The target is a plasmid mobilization protein from unclassified bacteria.

Target sequence: MKAENDKKDKNTSVSMTAEDFAVIKQNAQERGLKISPYLVECGVHRQDSMNPEKRAKLQNLVNRACMIVEESSPEMVDEIRKEAAEIWS

Starting minibinder sequence: SEEERRRRARRRFVRLGARIMLRAALNAEDGSEEEYDLAFRHFVRFYQIYKEALADGELNLEAILGRLDPEAVEFFRRYDPDFDEELEEILREV

Modelled complex:
């Protein structure tokens, strides 16, 4: 077990508005977490930052860009999809 | 071959533009359609400028940046701190 290496903490300071702090604190409490571990979990995973509506809009944007490139350079469409795949995966 | 170098450069050009477009869209906080449309328009303009510069035989950093308006240049630099270097590397292959 690598408990010592896995528990080595880095400290940083963040500034935010009182309104943002209250929202973050409430969200953390709903998950049973204090603020610091909540923020770390959100930053590490990032799943909660892309809701289904945003995902659909990003896919639509990718499709629109592919259509533009396909008109003159159809062989380049895969390059756009490769960039998108880095976001989805 | 020279043709393969041009194809690689074109692929990198398209990927650079798409990367910046997607980064900008990911950072849109409220999901405004205007922010997605702006990112899309900058991608389209960037792609068109590449094609125009290629057709004119003027594929170099100064020519590409000169064809972009200042707002577009600031947009690309905001979402890719290495934009100028990456663009120059791509253009060097042509």
């Amino acid at each position: 077990m690598k408990a010592e290496n896995d528990k080595k903490d880095k400290n940083t300071s963040v500034s935010m508005t009182a309104e943002d702090f209250a929202v973050i604190k409430q969200n953390a409490q709903e998950r049973g977490l204090k603020i610091s571990p909540y923020l770390v979990e959100c930053g590490v995973h990032r799943q909660d930052s892309m809701n289904p509506e945003k995902r659909a809009k990003l896919q639509n944007l990718v499709n629109r860009a592919c259509m533009i490139v396909e008109e003159s350079s159809p062989e380049m469409v895969d390059e756009i999809r490769k960039e998108a795949a880095e976001i989805w995966s | 071959s020279e043709e393969e170098r041009r194809r690689r450069a074109r692929r990198r050009f398209v990927r650079l533009g798409a990367r910046i477009m997607l980064r900008a869209a990911l950072n849109a906080e409220d999901g405004s359609e205007e922010e997605y449309d702006l990112a899309f328009r900058h991608f389209v303009r960037f792609y068109q400028i590449y094609k125009e510069a290629l057709a004119d035989g003027e594929l170099n950093l100064e020519a590409i940046l000169g064809r972009l308006d200042p707002e577009a240049v600031e947009f690309f630099r905001r979402y890719d701190p290495d934009f100028d270097e990456e663009l120059e590397e791509i253009l060097r292959e042509v």

Every structure and binding outcome here is a computed prediction, with no experimental measurement behind it.

## Trial 1: Ala18Leu

Problem: Judge the Ala18Leu variant, altered in the binder's first helix: does predicted binding drop?

Solution: Yes, it drops. Leucine meets the same target residues as alanine, Ile80 and Glu83, while binder Arg10, Met21 and Leu22 lose contacts. Its bulk probably disturbs a close fit. The starting design remains the running best.

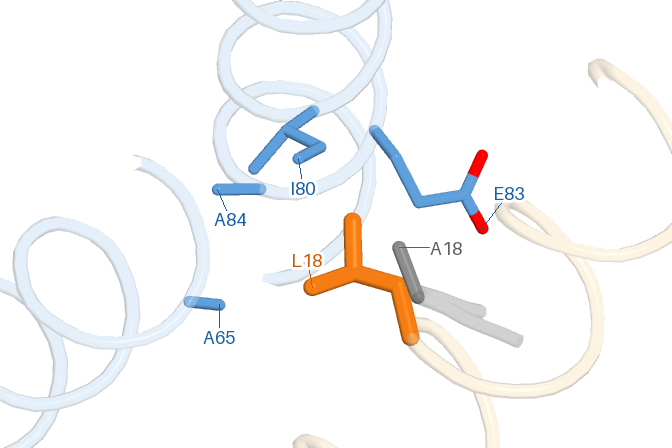
Ala18Leu beside target Ile80 and Glu83, with the old side chain gray, the new one orange and target residues blue. Throughout, dashed lines are the polar contacts of just the one model drawn; the text follows the consensus of the predictions, so the two can differ.

## Trial 2: Arg15Trp

Problem: Would Arg15Trp, in the first helix, help or hurt the modelled interaction?

Solution: Hurt, badly. Arginine forms salt bridges with target Glu83 and Glu86. Tryptophan instead lies against target Met76, Ile80 and Glu83, which apparently cannot make up for losing a positive charge beside this acidic patch.

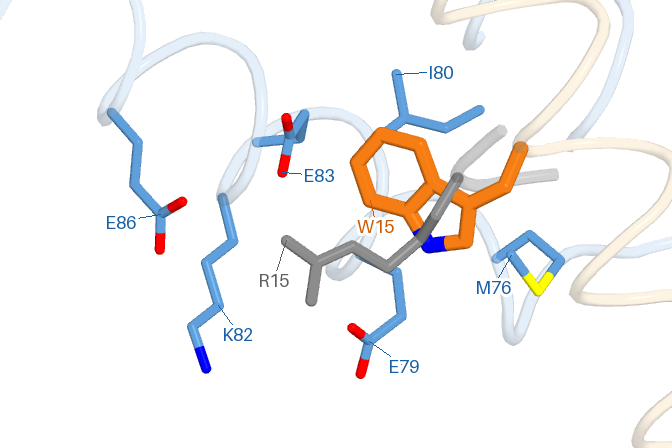
Arg15Trp with target Met76, Ile80, Glu83 and Glu86.

## Trial 3: Tyr47Thr

Problem: True or false: with Tyr47Thr, in the second helix, predicted binding falls below the running best.

Solution: True, it falls. Tyrosine rests against target Ile68 and Val69 and hydrogen-bonds to Ser72 and Ser73. Threonine, probably too short, keeps no stable contact, and binder Lys51 also loses its hydrogen bond to target Ser72.

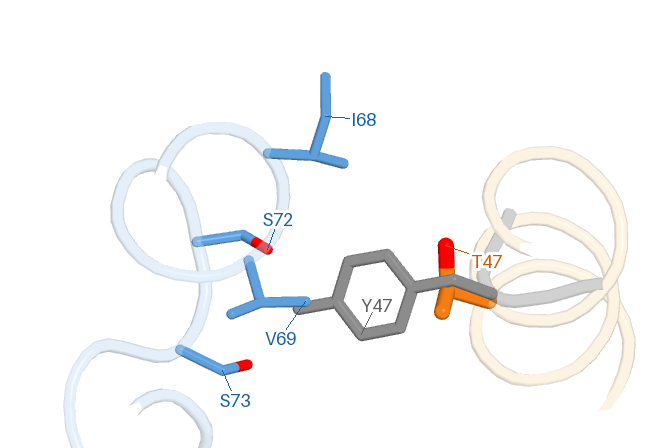
Tyr47Thr with target Ile68, Val69, Ser72 and Ser73.

## Trial 4: Tyr47Arg

Problem: If we introduce Tyr47Arg, should we expect the binder to improve?

Solution: No, expect a decline. Arginine keeps tyrosine's contacts with target Ile68, Val69 and Ser72 but misses Ser73, and binder Val44 and Lys51 lose contacts. Length alone seems a poor replacement for the ring.

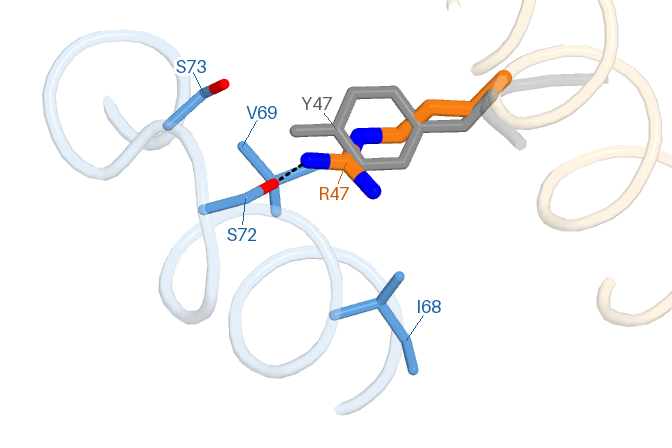
Tyr47Arg with target Ile68, Val69, Ser72 and Ser73.

## Trial 5: Ala25Trp

Problem: Judge Ala25Trp, in the first helix: does computed binding drop?

Solution: Yes, it drops. Alanine's backbone hydrogen bond to target Lys54 gives way to tryptophan contacts with Lys54, Lys57, Leu58 and Leu61. Binder Arg15 and Leu26 lose contacts, suggesting that the large ring shifts the helix.

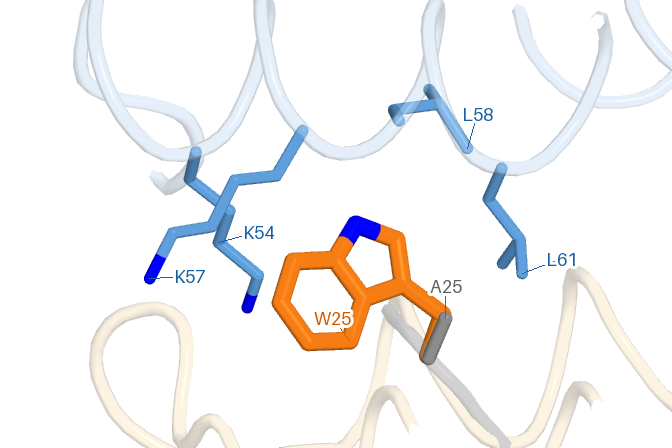
Ala25Trp with target Lys54, Lys57, Leu58 and Leu61.

## Trial 6: Leu22Lys

Problem: Would Leu22Lys, in the first helix, help or hurt predicted binding?

Solution: Hurt, severely. Leucine nestles among target Val62, Glu83, Ala84 and Ile87, whereas the lysine variant cannot be placed reliably on the target. Burying a charge in this mostly nonpolar site is the likely cost.

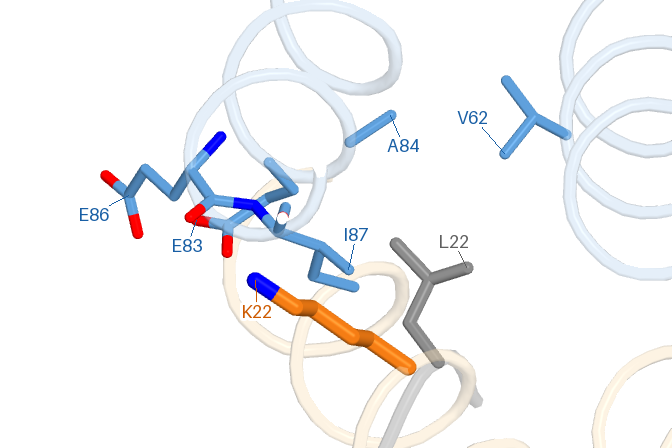
Leu22Lys overlaid on the earlier design's pose, with target Val62, Glu83, Ala84 and Ile87.

## Trial 7: Val44Ser

Problem: True or false: with Val44Ser, in the second helix, the binder is predicted to bind less well than the running best.

Solution: False; it is predicted to bind about as well. Valine leans on target Ile68, which serine only grazes. Binder Phe43 now reaches that isoleucine, perhaps compensating.

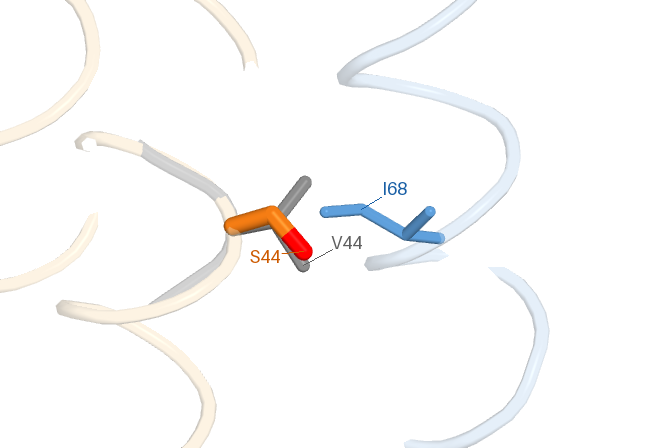
Val44Ser near target Ile68, with the old binder overlaid on the new pose.

## Trial 8: Tyr47Phe

Problem: If we introduce Tyr47Phe, should we expect improvement?

Solution: Yes, improvement is expected. Removing the hydroxyl ends the hydrogen bonds to target Ser72 and Ser73, and the ring now sits against Val69 and Ser73 rather than Ile68 and Val69. Those bonds may not repay the cost of stripping water from the hydroxyl. This variant becomes the running best.

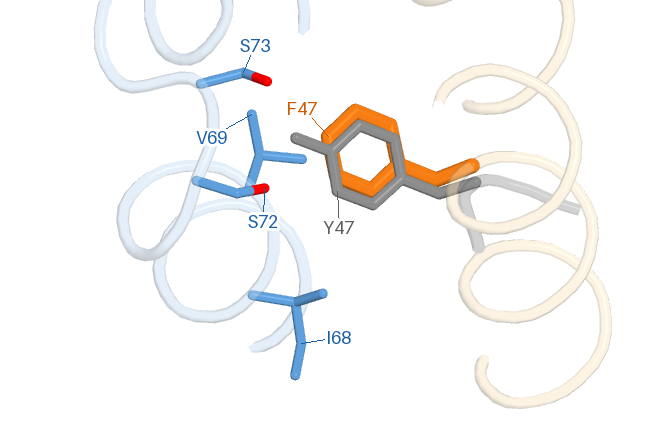
Tyr47Phe with target Ile68, Val69, Ser72 and Ser73.

## Trial 9: Val44Ala

Problem: Judge Val44Ala on the new running best: does modelled binding drop?

Solution: No, it holds steady. Alanine gives up most of valine's contact with target Ile68, and binder Phe43 again steps in. Valine seems dispensable, though it stays in the running best.

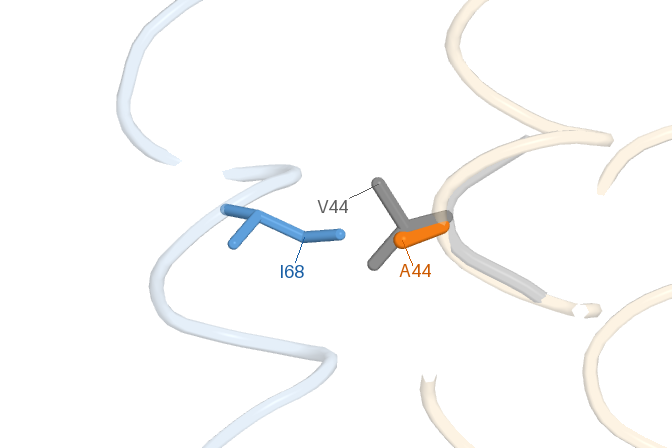
Val44Ala beside target Ile68.

## Trial 10: Phe40Trp

Problem: Would Phe40Trp, in the second helix, help or hurt the computed interaction?

Solution: Neither, really. Both rings cover target Leu61, Arg64, Ala65 and Ile68. Changes elsewhere may cancel: binder Phe43 and Phe47 reach target Ile68, for example, while binder Asp37 loses its salt bridge to target Arg64.

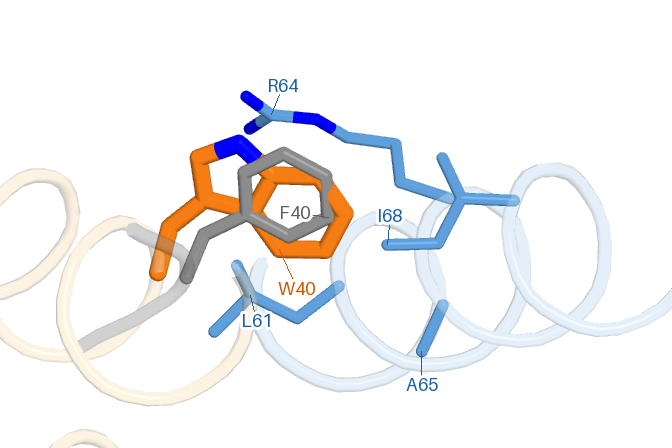
Phe40Trp with target Leu61, Arg64, Ala65 and Ile68.

## Trial 11: Phe40Tyr

Problem: True or false: Phe40Tyr weakens predicted binding.

Solution: False; it stays about level. Tyrosine keeps phenylalanine's contacts with target Leu61, Arg64 and Ile68, though not Ala65, and its hydroxyl adds no hydrogen bond to the target.

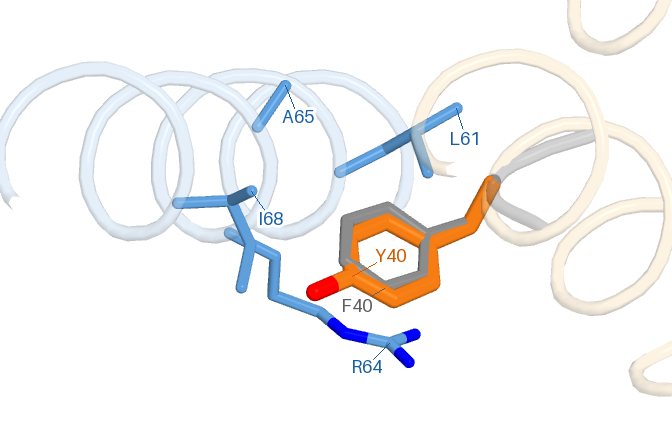
Phe40Tyr with target Leu61, Arg64, Ala65 and Ile68.

## Trial 12: Ala28Tyr

Problem: If we introduce Ala28Tyr, in a binder loop, should we expect improvement?

Solution: No, expect no meaningful change. Either residue hydrogen-bonds to target Lys54 through the backbone, so the side chain probably matters little, despite some reshuffled contacts elsewhere.

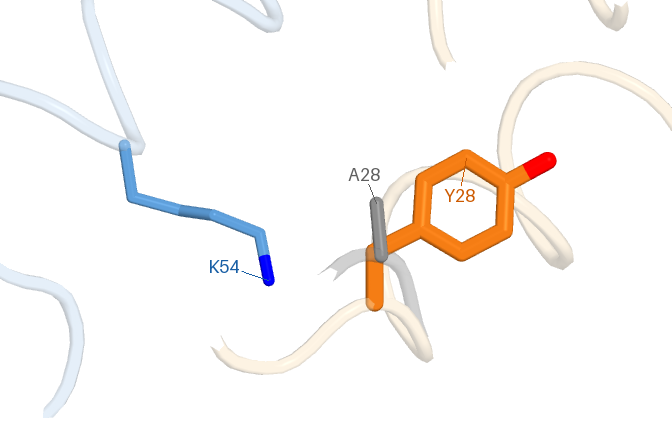
Ala28Tyr beside target Lys54.

## Trial 13: Arg10Lys

Problem: Judge Arg10Lys, in the first helix: does predicted binding drop?

Solution: No, it holds steady. Arginine only brushes target Met76 in the running best. Lysine settles against it, hydrogen-bonds to target Ser73 and forms a salt bridge with Glu75. The contacts do not explain why no gain follows.

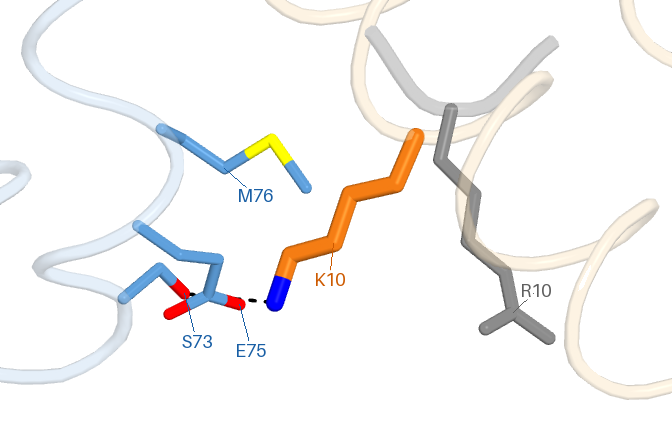
Arg10Lys with target Ser73, Glu75 and Met76.

## Trial 14: Lys51Arg

Problem: Would Lys51Arg, in the second helix, help or hurt modelled binding?

Solution: Neither, really. Both long, positive side chains touch target Ser72 and hydrogen-bond to it, so they appear interchangeable here.

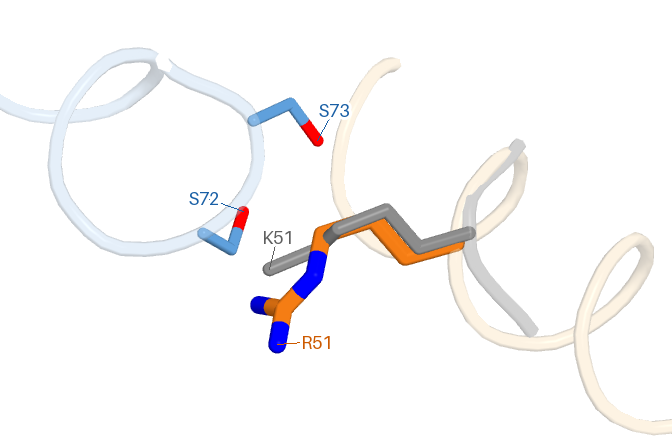
Lys51Arg with target Ser72 and Ser73.

## Trial 15: Arg19Lys

Problem: True or false: with Arg19Lys, in the first helix, computed binding falls short of the running best.

Solution: False; it is about equal. Lysine still touches target Glu83 but lacks arginine's salt bridge to it. Binder Arg15 also pairs with that glutamate, which may make the loss tolerable.

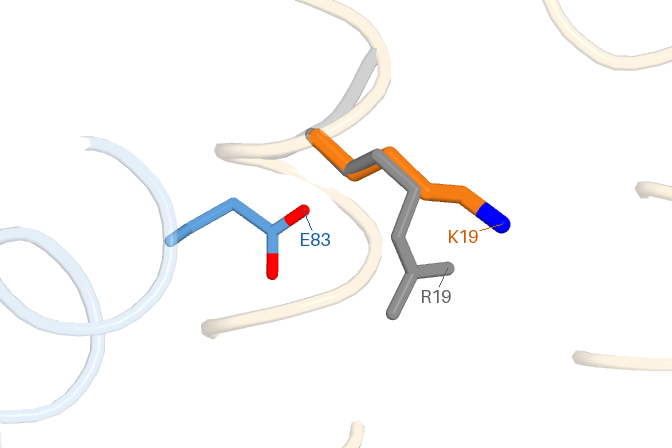
Arg19Lys beside target Glu83.

## Trial 16: Leu22Ile

Problem: If we introduce Leu22Ile, should we expect a better binder?

Solution: No, expect little change. Isoleucine keeps leucine's contacts with target Glu83, Ala84 and Ile87 and adds Val62. Set beside the lysine result, this suggests that nonpolar character matters more here than branching.

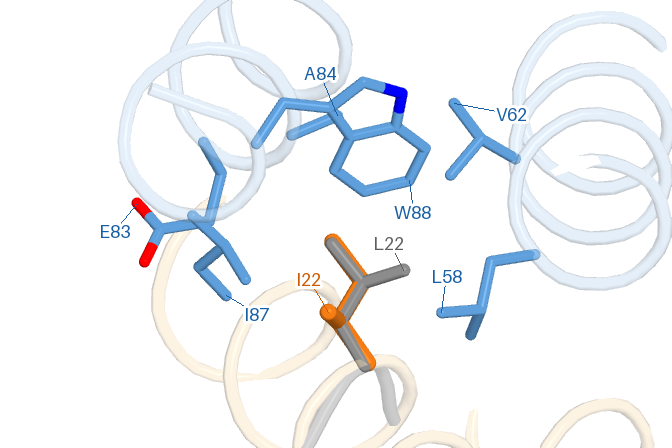
Leu22Ile with target Val62, Glu83, Ala84 and Ile87.

## Trial 17: Phe47Leu

Problem: Judge the Phe47Leu variant: does predicted binding drop?

Solution: Yes, sharply. Phenylalanine lies against target Val69 and Ser73, whereas leucine scarcely reaches Ile68 and Val69. Binder Val44 and Lys51 lose contacts too. Together with threonine and arginine, leucine points to a need for an aromatic ring here.

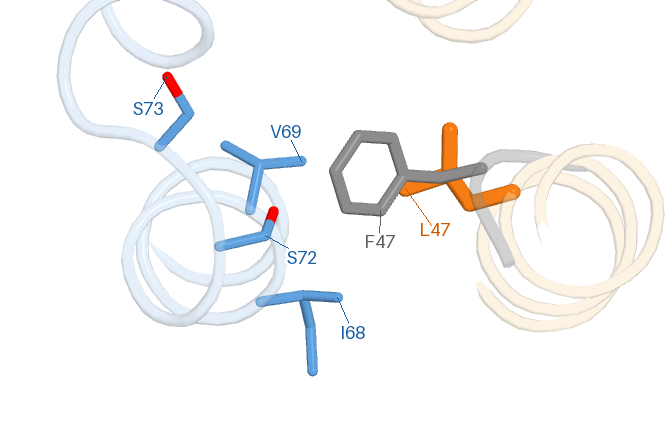
Phe47Leu with target Ile68, Val69, Ser72 and Ser73.

## Trial 18: Phe40Leu

Problem: Would Phe40Leu help or hurt the modelled interaction?

Solution: Help. Leucine keeps phenylalanine's contacts with target Leu61, Arg64, Ala65 and Ile68. Binder Arg10 now engages target Ser73, Glu75 and Met76, while binder Lys51 loses its hydrogen bond to target Ser72. Smaller than the rings tried here, leucine may let the helices seat better. Phe40Leu joins the running best.

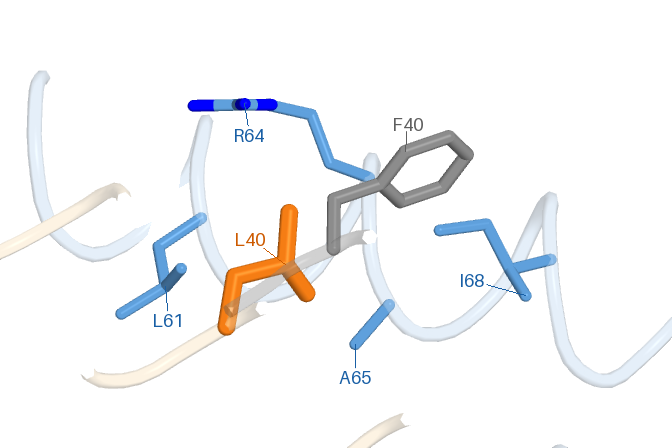
Phe40Leu with target Leu61, Arg64, Ala65 and Ile68.

## Trial 19: Tyr79Asn

Problem: True or false: Tyr79Asn, in the binder's fourth helix, lowers predicted binding.

Solution: False; it stays much the same. Neither residue makes lasting contact with the target, which is probably why. The substitution is not carried forward.

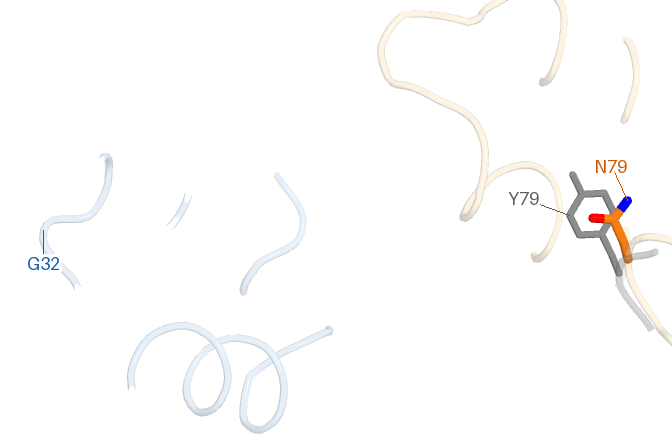
Tyr79Asn with target Gly32.

## What this target wants

The best design overall carries Phe40Leu+Tyr47Phe and is predicted to bind far better than the starting design, with a confidently modelled interface.

Final sequence: SEEERRRRARRRFVRLGARIMLRAALNAEDGSEEEYDLALRHFVRFFQIYKEALADGELNLEAILGRLDPEAVEFFRRYDPDFDEELEEILREV

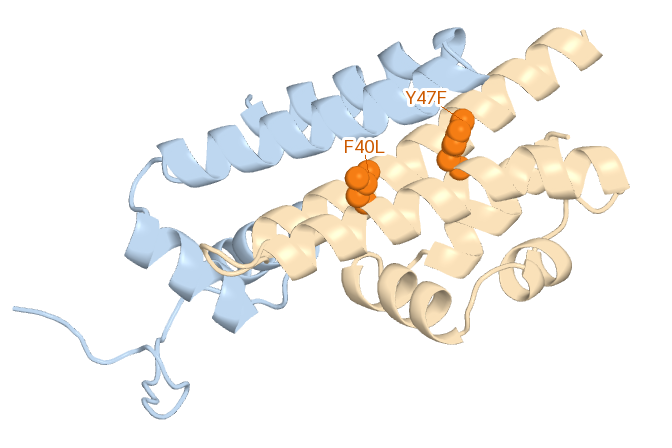
The final complex, with the target pale blue, the binder pale orange and the Phe40Leu+Tyr47Phe side chains as orange spheres.

The predictions favor an interface carried by the binder's first two helices. On the first, they favor arginine at 15, facing target Glu83 and Glu86, leucine or isoleucine at 22, beside target Ala84 and Ile87, and small alanines at 18 and 25. On the second, they favor phenylalanine at 47, against target Val69, and leucine over aromatic rings at 40, between target Leu61 and Ile68. Binder positions 10, 19, 28, 44, 51 and 79 tolerate the substitutions tried, without benefit.

The predictions argue against adding bulk at binder positions 18 or 25, trading the charge at 15 for tryptophan, placing lysine at 22, or removing the ring at 47. Extra contacts alone are no assurance of better predicted binding.